Reading a nanobody interface on a DUF1877 protein

The surface covered by this nanobody, on a DUF1877 domain-containing protein from Luteibacter, consisted mostly of loops, with small contributions from helices and strands. It presented aromatic rings and prolines, interspersed with charged side chains and exposed backbone groups. Every structure and every verdict on binding below came from computation, not from experiment.

The target sequence: MSMIGYFRRLNPATAQLAMTDAASADHLFTGSGAEGELDVDKAWHAIHFVLNGEPWPNPGLLSQVVFGGEPFGDDLGYGPARHLDPMTVKAIAEELRDIDPDAIVAAVDLSRLDDAEIYSGEWAANGDGSRRYIKDNLRALCTFYATAAARDEAVVAWLG

The starting nanobody: QVQLVESGGALVQPGGSLRLSCAASGFEYPVYIERWYRQAPGKEREWVAGMMSGARLASYEDSVKGRFTISRDDARNTVYLQMNSLKPEDTAVYYCNVYDGLDYWGQGTQVTVSS

Computed backbone of the complex, before any changes:
């Protein structure tokens, strides 16, 4: 079963309503390509590892890119949706501004991803295909956070 | 309100086995990421194993791969660390951690591997 990383930027009022009203929250779980929605496919775990050097969350701000936010709502199969407020979104975007997706992914030792058991595996075996896959999704995610920050938006993230 | 309670730490001989438990209570939302850390005297706390609970996606620190297994009993809301082929260097206080945007920690349980 695939685990897809989804993110959606929302104006703060809409995001707050989703956190407090179960019916409103249901609309965030469609993965339908709604306005302000991004999916990074199965690249979310590799993106986390590339940014942070470890497979799971840590206290750093770059850990919040994939795993941050306040949980709300029901279990979506892989945990609840998580909400990042606009201030956190801006801080993340600022941190990501100094990241060059081409350079950071080119520098990574793909065997380390397999050793750390990063979802979905076989990273080294796919060589440059893995690098392009991670890089393209990381670039999209960096652009996503920059857009959300520029618009003073919140972000909701989930795995679907 | 949130509580994590570890148990199962003991004194064992090298080559022995232990099963640590971490009972979780007080969470409003499904537990997201569960991890085990350990801290030997005078050392920094280090990550041992982690899992994404819903997907049962697990990963391990290199020195414990093939010897330790993280697992979960959903009915008891309990995460386990099965530790086999224990070595003296595994001696530490073991801590359960749950992450859901914030870190929650247990009190720790002592594992001592000695002749």
């Amino acid at each position: 079963m695939s685990m897809i990383g989804y993110f959606r930027r929302l104006n703060p009022a809409t995001a707050q309503l989703a956190m407090t009203d179960a019916a409103s929250a249901d609309h965030l779980f469609t993965g339908s390509g709604a306005e302000g929605e991004l999916d990074v496919d199965k690249a979310w775990h590799a993106i986390h590892f590339v940014l942070n050097g470890e497979p799971w969350p840590n206290p750093g701000l770059l850990s919040q890119v994939v795993f941050g936010g306040e949980p709300f709502g029901d279990d979506l199969g892989y945990g609840p949706a998580r909400h990042l407020d606009p201030m956190t979104v801006k801080a993340i975007a600022e941190e990501l501004r100094d990241i060059d997706p081409d350079a950071i992914v080119a520098a990574v030792d793909l065997s380390r991803l397999d050793d750390a058991e990063i979802y979905s595996g076989e990273w080294a075996a796919n060589g440059d295909g893995s690098r392009r896959y991670i890089k393209d999704n990381l670039r999209a995610l960096c652009t996503f956070y920059a857009t959300a920050a520029a618009r003073d938006e919140a972000v909701v993230a989930w795995l679907g | 309100q949130v509580q994590l309670v570890e148990s199962g730490g003991a004194l064992v001989q090298p080559g022995g086995s232990l099963r640590l438990s971490c009972a979780a209570s007080g969470f409003e939302y499904p537990v997201y990421i569960e991890r085990w850390y350990r801290q030997a005297p005078g050392k920094e706390r280090e990550w041992v194993a982690g899992m994404m609970s819903g997907a049962r996606l697990a990963s391990y620190e290199d020195s414990v791969k093939g010897r330790f297994t993280i697992s979960r009993d959903d009915a008891r809301n309990t995460v386990y660390l099965q530790m086999n082929s224990l070595k003296p260097e595994d001696t530490a206080v073991y801590y359960c951690n749950v992450y859901d945007g914030l870190d929650y920690w247990g009190q720790g349980t002592q594992v001592t591997v000695s002749s």

Residues were numbered sequentially along each chain, without an antibody numbering scheme. At the start, the binder's Ile33, Arg35, Trp47, Met52 and Ser59 surrounded the target's Trp56, while the binder's Tyr32, Ile33 and Tyr99 met the target's Phe67. Each mutant was compared with the parent sequence, meaning the best design up to that point.

The first mutant had glycine in place of Ala55, a CDR2 residue resting against the target's Met3. Affinity was expected to stay about the same, and alanine was retained. Glycine made no lasting contact, so the methyl group probably contributed little.

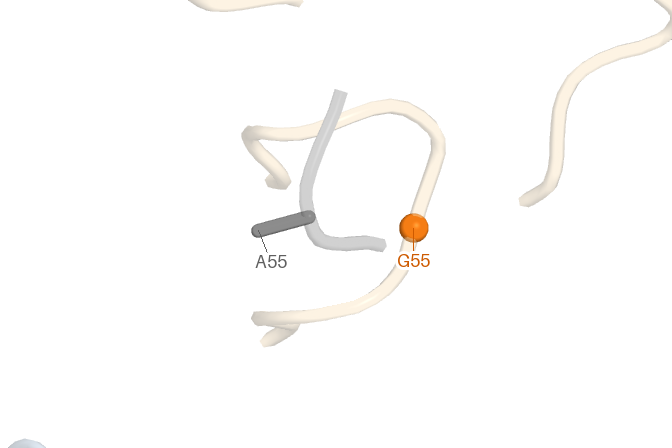
Glycine in place of Ala55, with the old binder laid onto the new pose; old side chains are gray, new ones orange and target residues blue, though none is close enough to appear here. Each close-up shows one of several predicted models, with close polar atoms joined by dashes; the text follows the consensus of the predictions, so the two can differ.

The next combined histidine in place of Tyr29 in CDR1, threonine in place of Ala58 in CDR2 and leucine in place of Asp100 in CDR3. Tyr29 had lain against the target's Pro71, Phe72 and Pro80, while Ala58 grazed its Glu117 and Asp100 its Pro71. The set was expected to enhance affinity and became the parent sequence. His29 kept Pro71 and Phe72 and hydrogen-bonded to the backbone of the target's Gly73, Leu100 covered Pro71 and Pro80, and Thr58 stayed marginal. The binder's Tyr32 also shifted its packing from the target's Phe67 and Arg82 to Gly79 and Pro80. The new bond or the nonpolar cover may have helped, but neither was isolated.

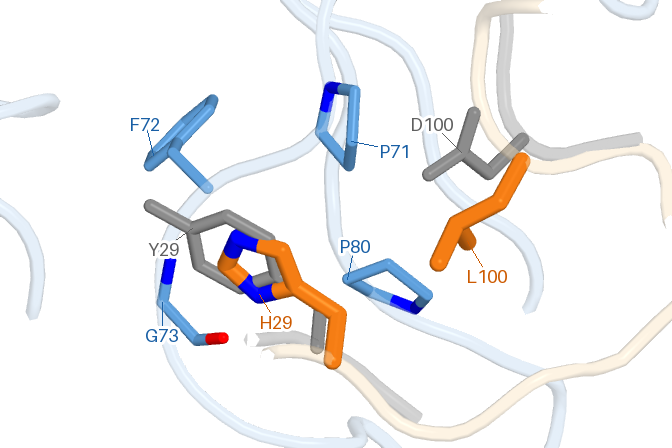
Histidine in place of Tyr29 and leucine in place of Asp100, beside the target's Pro71, Phe72, Gly73 and Pro80.

In CDR2, phenylalanine in place of Met52 came with arginine in place of Thr58. Met52 had nestled among the target's Trp44, Trp56 and Leu159, and Thr58 had brushed its Glu117. The pair was expected to reduce affinity sharply and was dropped. Phe52 added the target's Met3 and Arg58 remained peripheral, but the binder's Tyr60 lost its backbone hydrogen bond to Glu117, and its Tyr32 let go of Pro80 and Arg82. Extra bulk may have displaced the binder.

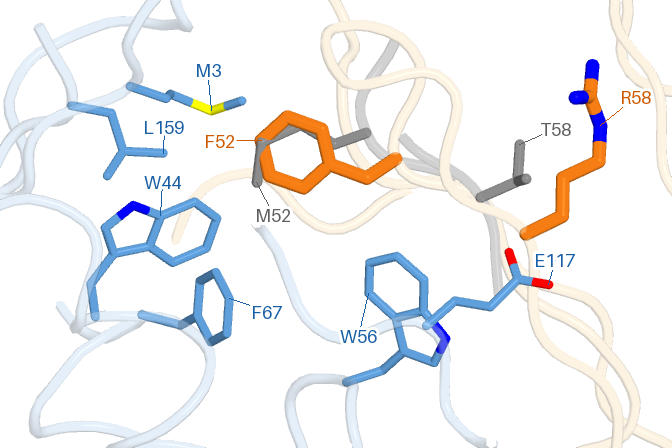
Phenylalanine in place of Met52 and arginine in place of Thr58, with the target's Met3, Trp44, Trp56, Glu117 and Leu159.

Phenylalanine in place of Met51 changed a CDR2 residue that only skimmed the target's Trp56. A reduction in affinity was expected, so methionine stayed. The ring found no stable partner, and the hydrogen bonds from the binder's His29 and Tyr60 disappeared, suggesting an indirect disturbance of the fit.

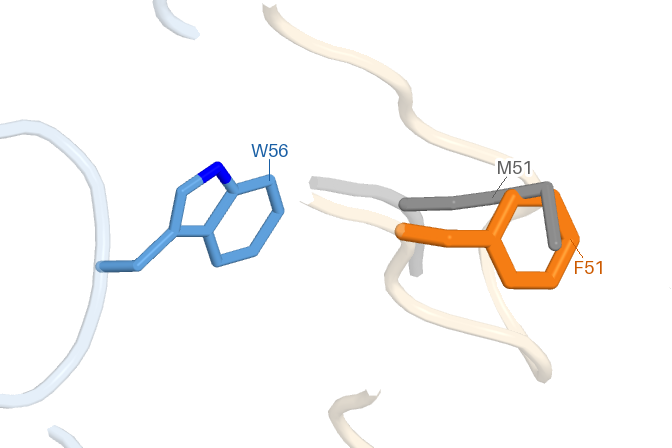
Phenylalanine in place of Met51, near the target's Trp56.

CDR1 then received threonine in place of Pro30 and leucine in place of Tyr32. Pro30 had touched the target's Asp75; Tyr32 had lain along its Tyr78, Gly79 and Pro80 and hydrogen-bonded to its Arg82. Together these were expected to enhance affinity, and both were carried forward. Thr30 kept Asp75 and Leu32 settled against the target's Phe67, although the binder's Trp47 lost the target's Pro55. Leucine may have suited the nonpolar ring, or removing proline may have relaxed the loop.

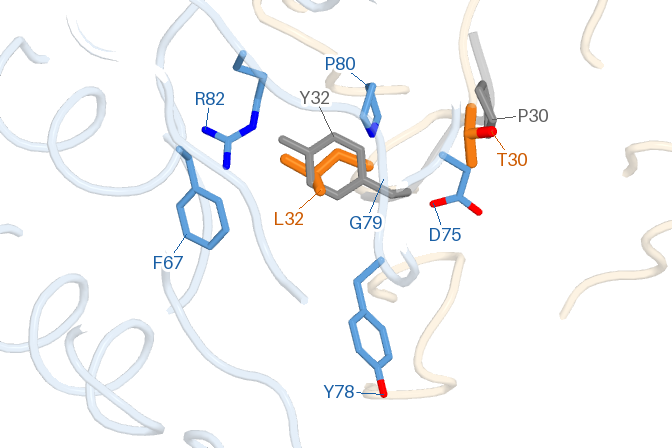
Threonine in place of Pro30 and leucine in place of Tyr32, with the target's Phe67, Asp75, Tyr78, Pro80 and Arg82.

Tryptophan in place of Leu57 altered a CDR2 residue in contact with the target's Trp56 and Tyr119. This substitution was expected to enhance affinity and joined the parent sequence. Trp57 spread across the target's Glu117, Ile118, Tyr119 and Ser120 and hydrogen-bonded to the Glu117 backbone, while the binder's Met52 lost Leu159. The indole probably suited this loop by offering both a broad face and a hydrogen-bond donor.

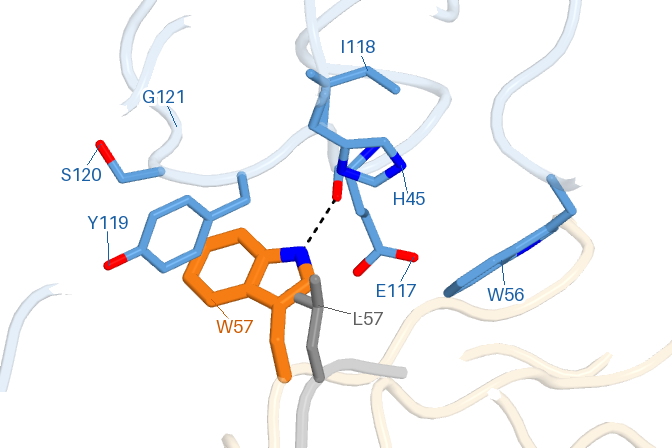
Tryptophan in place of Leu57, with the target's Trp56 and its loop from Glu117 to Gly121.

Another mutant paired tyrosine in place of Ile33 in CDR1 with valine in place of Tyr99 in CDR3. Both old residues had touched the target's Pro57 and Phe67; Ile33 also reached Trp56, and Tyr99 hydrogen-bonded to the Phe67 backbone. The expected result was greatly reduced affinity, and neither was kept. No reliable binding arrangement emerged. Tyrosine may have crowded position 33, and valine's side chain could not supply the hydrogen bond.

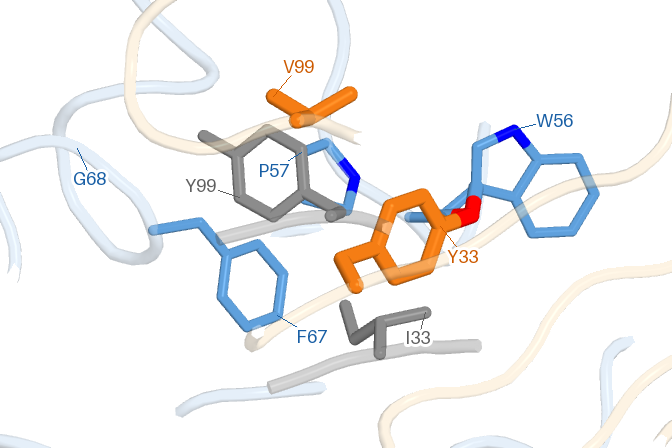
Tyrosine in place of Ile33 and valine in place of Tyr99, with the target's Trp56, Pro57, Phe67 and Gly68.

Valine in place of Leu32 was tried with arginine in place of Ile33. Leu32 by now touched the target's Phe67 and Arg82, next to Ile33 on Trp56, Pro57 and Phe67. These changes were expected to reduce affinity severely and were discarded. The binder could not be placed with confidence, plausibly because a charge had entered a nonpolar patch.

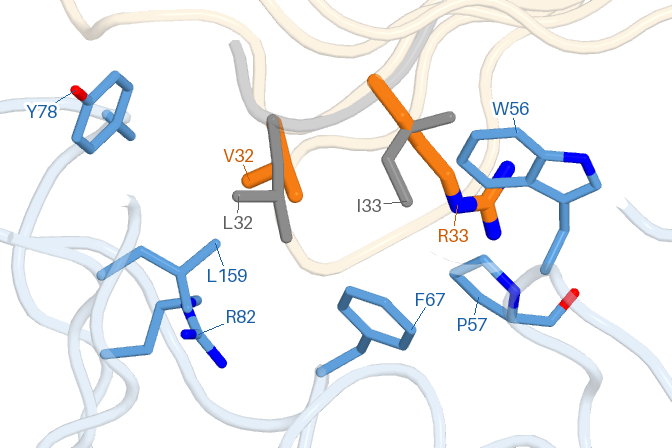
Valine in place of Leu32 and arginine in place of Ile33, laid onto the parent's pose by the target's Trp56, Pro57, Phe67 and Arg82.

Next came threonine in place of Ile33, tyrosine in place of Gly50 in CDR2 and alanine in place of Leu100. Ile33 had occupied that same patch, Gly50 had just reached the target's Trp56, and Leu100 had covered its Pro71 and Pro80. With a large reduction in affinity expected, the parent sequence stood. The pose was uncertain, so lost nonpolar contact and crowding near Trp56 were only possible explanations.

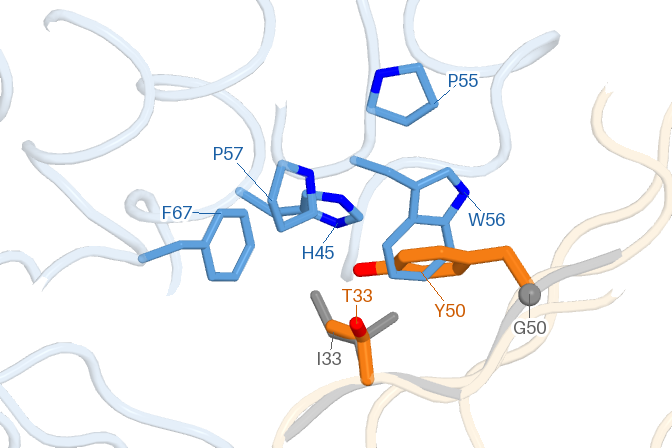
Threonine in place of Ile33 and tyrosine in place of Gly50, laid onto the parent's pose by the target's Pro55, Trp56, Pro57 and Phe67.

Isoleucine in place of Leu32, histidine in place of Tyr99 and phenylalanine in place of Leu100 changed residues that together contacted the target's Pro57, Phe67, Pro71, Pro80 and Arg82. The mutant was expected to reduce affinity greatly and was set aside. No dependable complex was modelled. Histidine may have been too short for tyrosine's hydrogen bond, but blame could not be assigned.

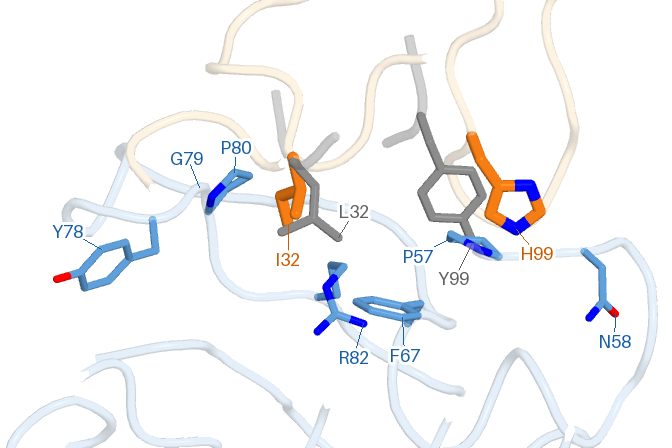
Isoleucine in place of Leu32 and histidine in place of Tyr99, with the target's Pro57, Phe67, Pro80 and Arg82.

Serine in place of Thr30 accompanied arginine in place of Leu32. Thr30 had met the target's Asp75 and Gly79, and Leu32 its Phe67 and Arg82. Sharply reduced affinity was expected, and the parent sequence was unchanged. The binder had no convincing placement; a positive charge beside Arg82 was one plausible cause.

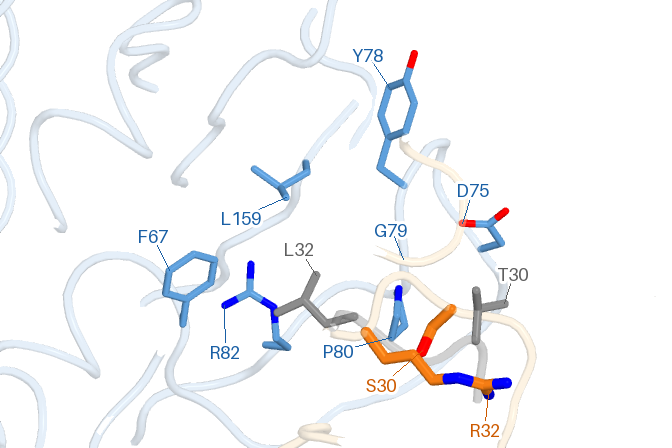
Serine in place of Thr30 and arginine in place of Leu32, laid onto the parent's pose by the target's Phe67, Asp75, Gly79 and Arg82.

Valine in place of Ile33 shortened by one carbon the side chain touching the target's Trp56, Pro57 and Phe67. It was expected to reduce affinity greatly, so isoleucine remained. Val33 still met Trp56 and Pro57 but no longer reached Phe67. Spanning the whole patch therefore seemed important, and the earlier mutants at this position were consistent with a need for a close nonpolar fit.

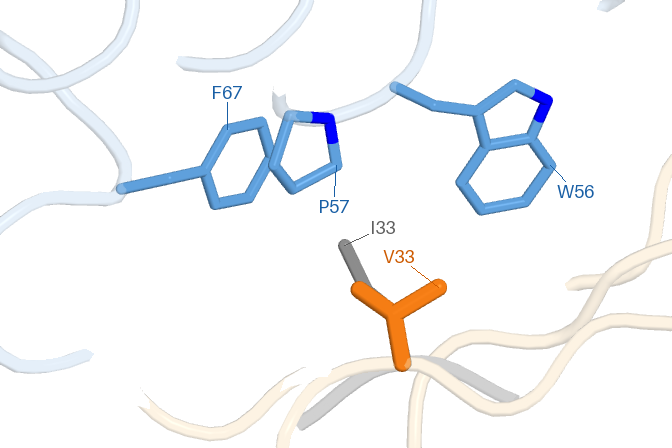
Valine in place of Ile33, with the target's Trp56, Pro57 and Phe67.

A further mutant carried valine in place of Leu32, glutamine in place of Gly50 and tryptophan in place of Tyr99. On the target, Leu32 had touched Phe67 and Arg82, Gly50 had grazed Trp56, and Tyr99 had held Pro57 and Phe67. This combination was expected to reduce affinity steeply and was not adopted. Without a trustworthy pose, contacts could not explain the result.

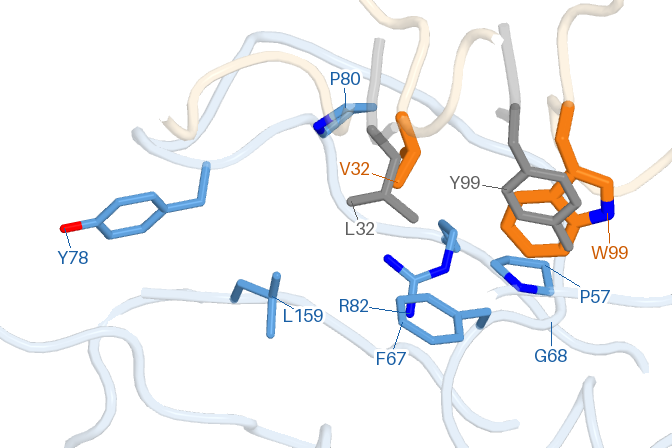
Valine in place of Leu32 and tryptophan in place of Tyr99, with the target's Pro57, Phe67, Gly68 and Arg82.

Threonine in place of Leu100 changed the residue lying over the target's Pro71 and Pro80. No appreciable change in affinity was expected, and leucine was kept. Thr100 only brushed the target's Pro71 and Arg82, which suggested that leucine's packing was dispensable here.

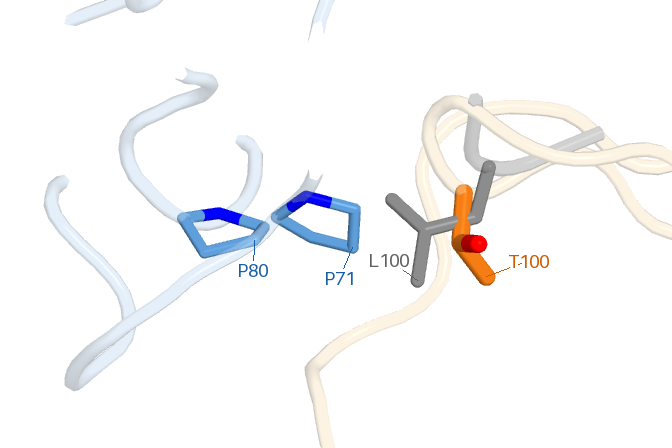
Threonine in place of Leu100, near the target's Pro71 and Pro80.

Leucine in place of Met52 replaced a side chain that now touched the target's Met3, Trp44, Trp56 and Phe67. It was expected to leave affinity essentially unchanged, and the parent sequence stood. Leu52 retained all but Phe67, so this hydrophobic site apparently accepted either residue.

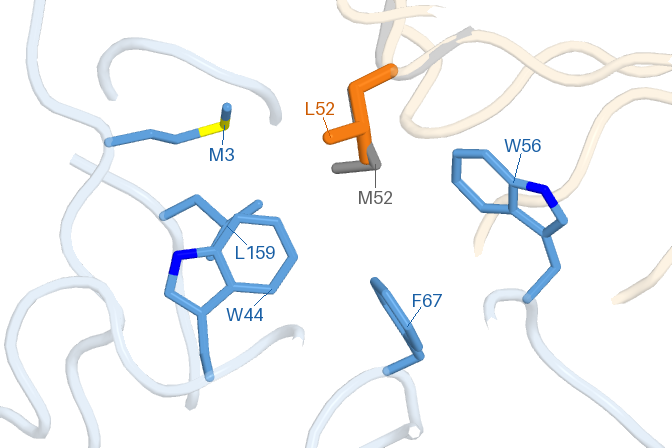
Leucine in place of Met52, among the target's Met3, Trp44, Trp56, Phe67 and Leu159.

Leucine in place of Met52 and threonine in place of Leu100 were then combined with serine in place of Ala55. Ala55 had touched the target's Met3 and Tyr78, and the other residues had the contacts just described. The trio was expected to enhance affinity, and all were kept. Ser55 retained alanine's partners, Leu52 again lost Phe67, and Thr100 lightly touched the target's Gly69, Pro71 and Arg82. These contacts did not explain the gain. Since the other substitutions had been neutral singly, serine or an effect of the combination may have been responsible.

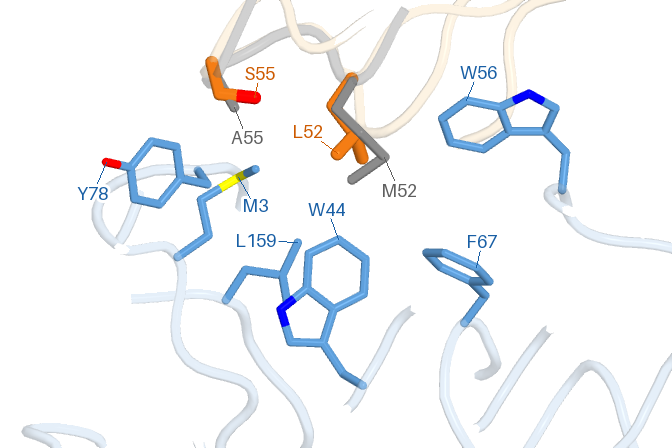
Leucine in place of Met52 and serine in place of Ala55, with the target's Met3, Trp44, Trp56 and Tyr78.

That mutant was the best design overall, with predicted affinity far above that of the start. It had acquired His29, Thr30, Leu32, Leu52, Ser55, Trp57, Thr58 and Thr100.

Its sequence: QVQLVESGGALVQPGGSLRLSCAASGFEHTVLIERWYRQAPGKEREWVAGMLSGSRWTSYEDSVKGRFTISRDDARNTVYLQMNSLKPEDTAVYYCNVYTGLDYWGQGTQVTVSS

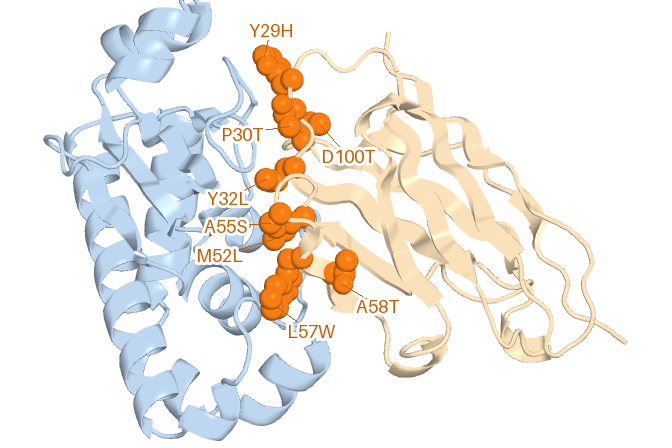
The whole final complex, with the target pale blue, the binder pale orange and side chains that differ from the start as orange spheres.

For this target, the predictions favored a closely fitted nonpolar core over its Trp56, Pro57 and Phe67. On the binder, that meant isoleucine at 33, supported by leucine at 32, tyrosine at 99 and leucine or methionine at 52, although positions 32 and 99 were never varied alone. They also favored tryptophan at 57 along the target's Glu117 loop. Hydrogen bonds to the target's backbone came from the binder's His29, Trp57 and Tyr99, and from Arg35 and Lys65, which were never varied. Positions 55 and 100 tolerated smaller side chains. The changes to avoid were shortening Ile33 and placing phenylalanine at 51 and, less certainly because they came in combinations, adding charge at 32 or 33, adding bulk at 50, 52 or 58, and replacing Tyr99.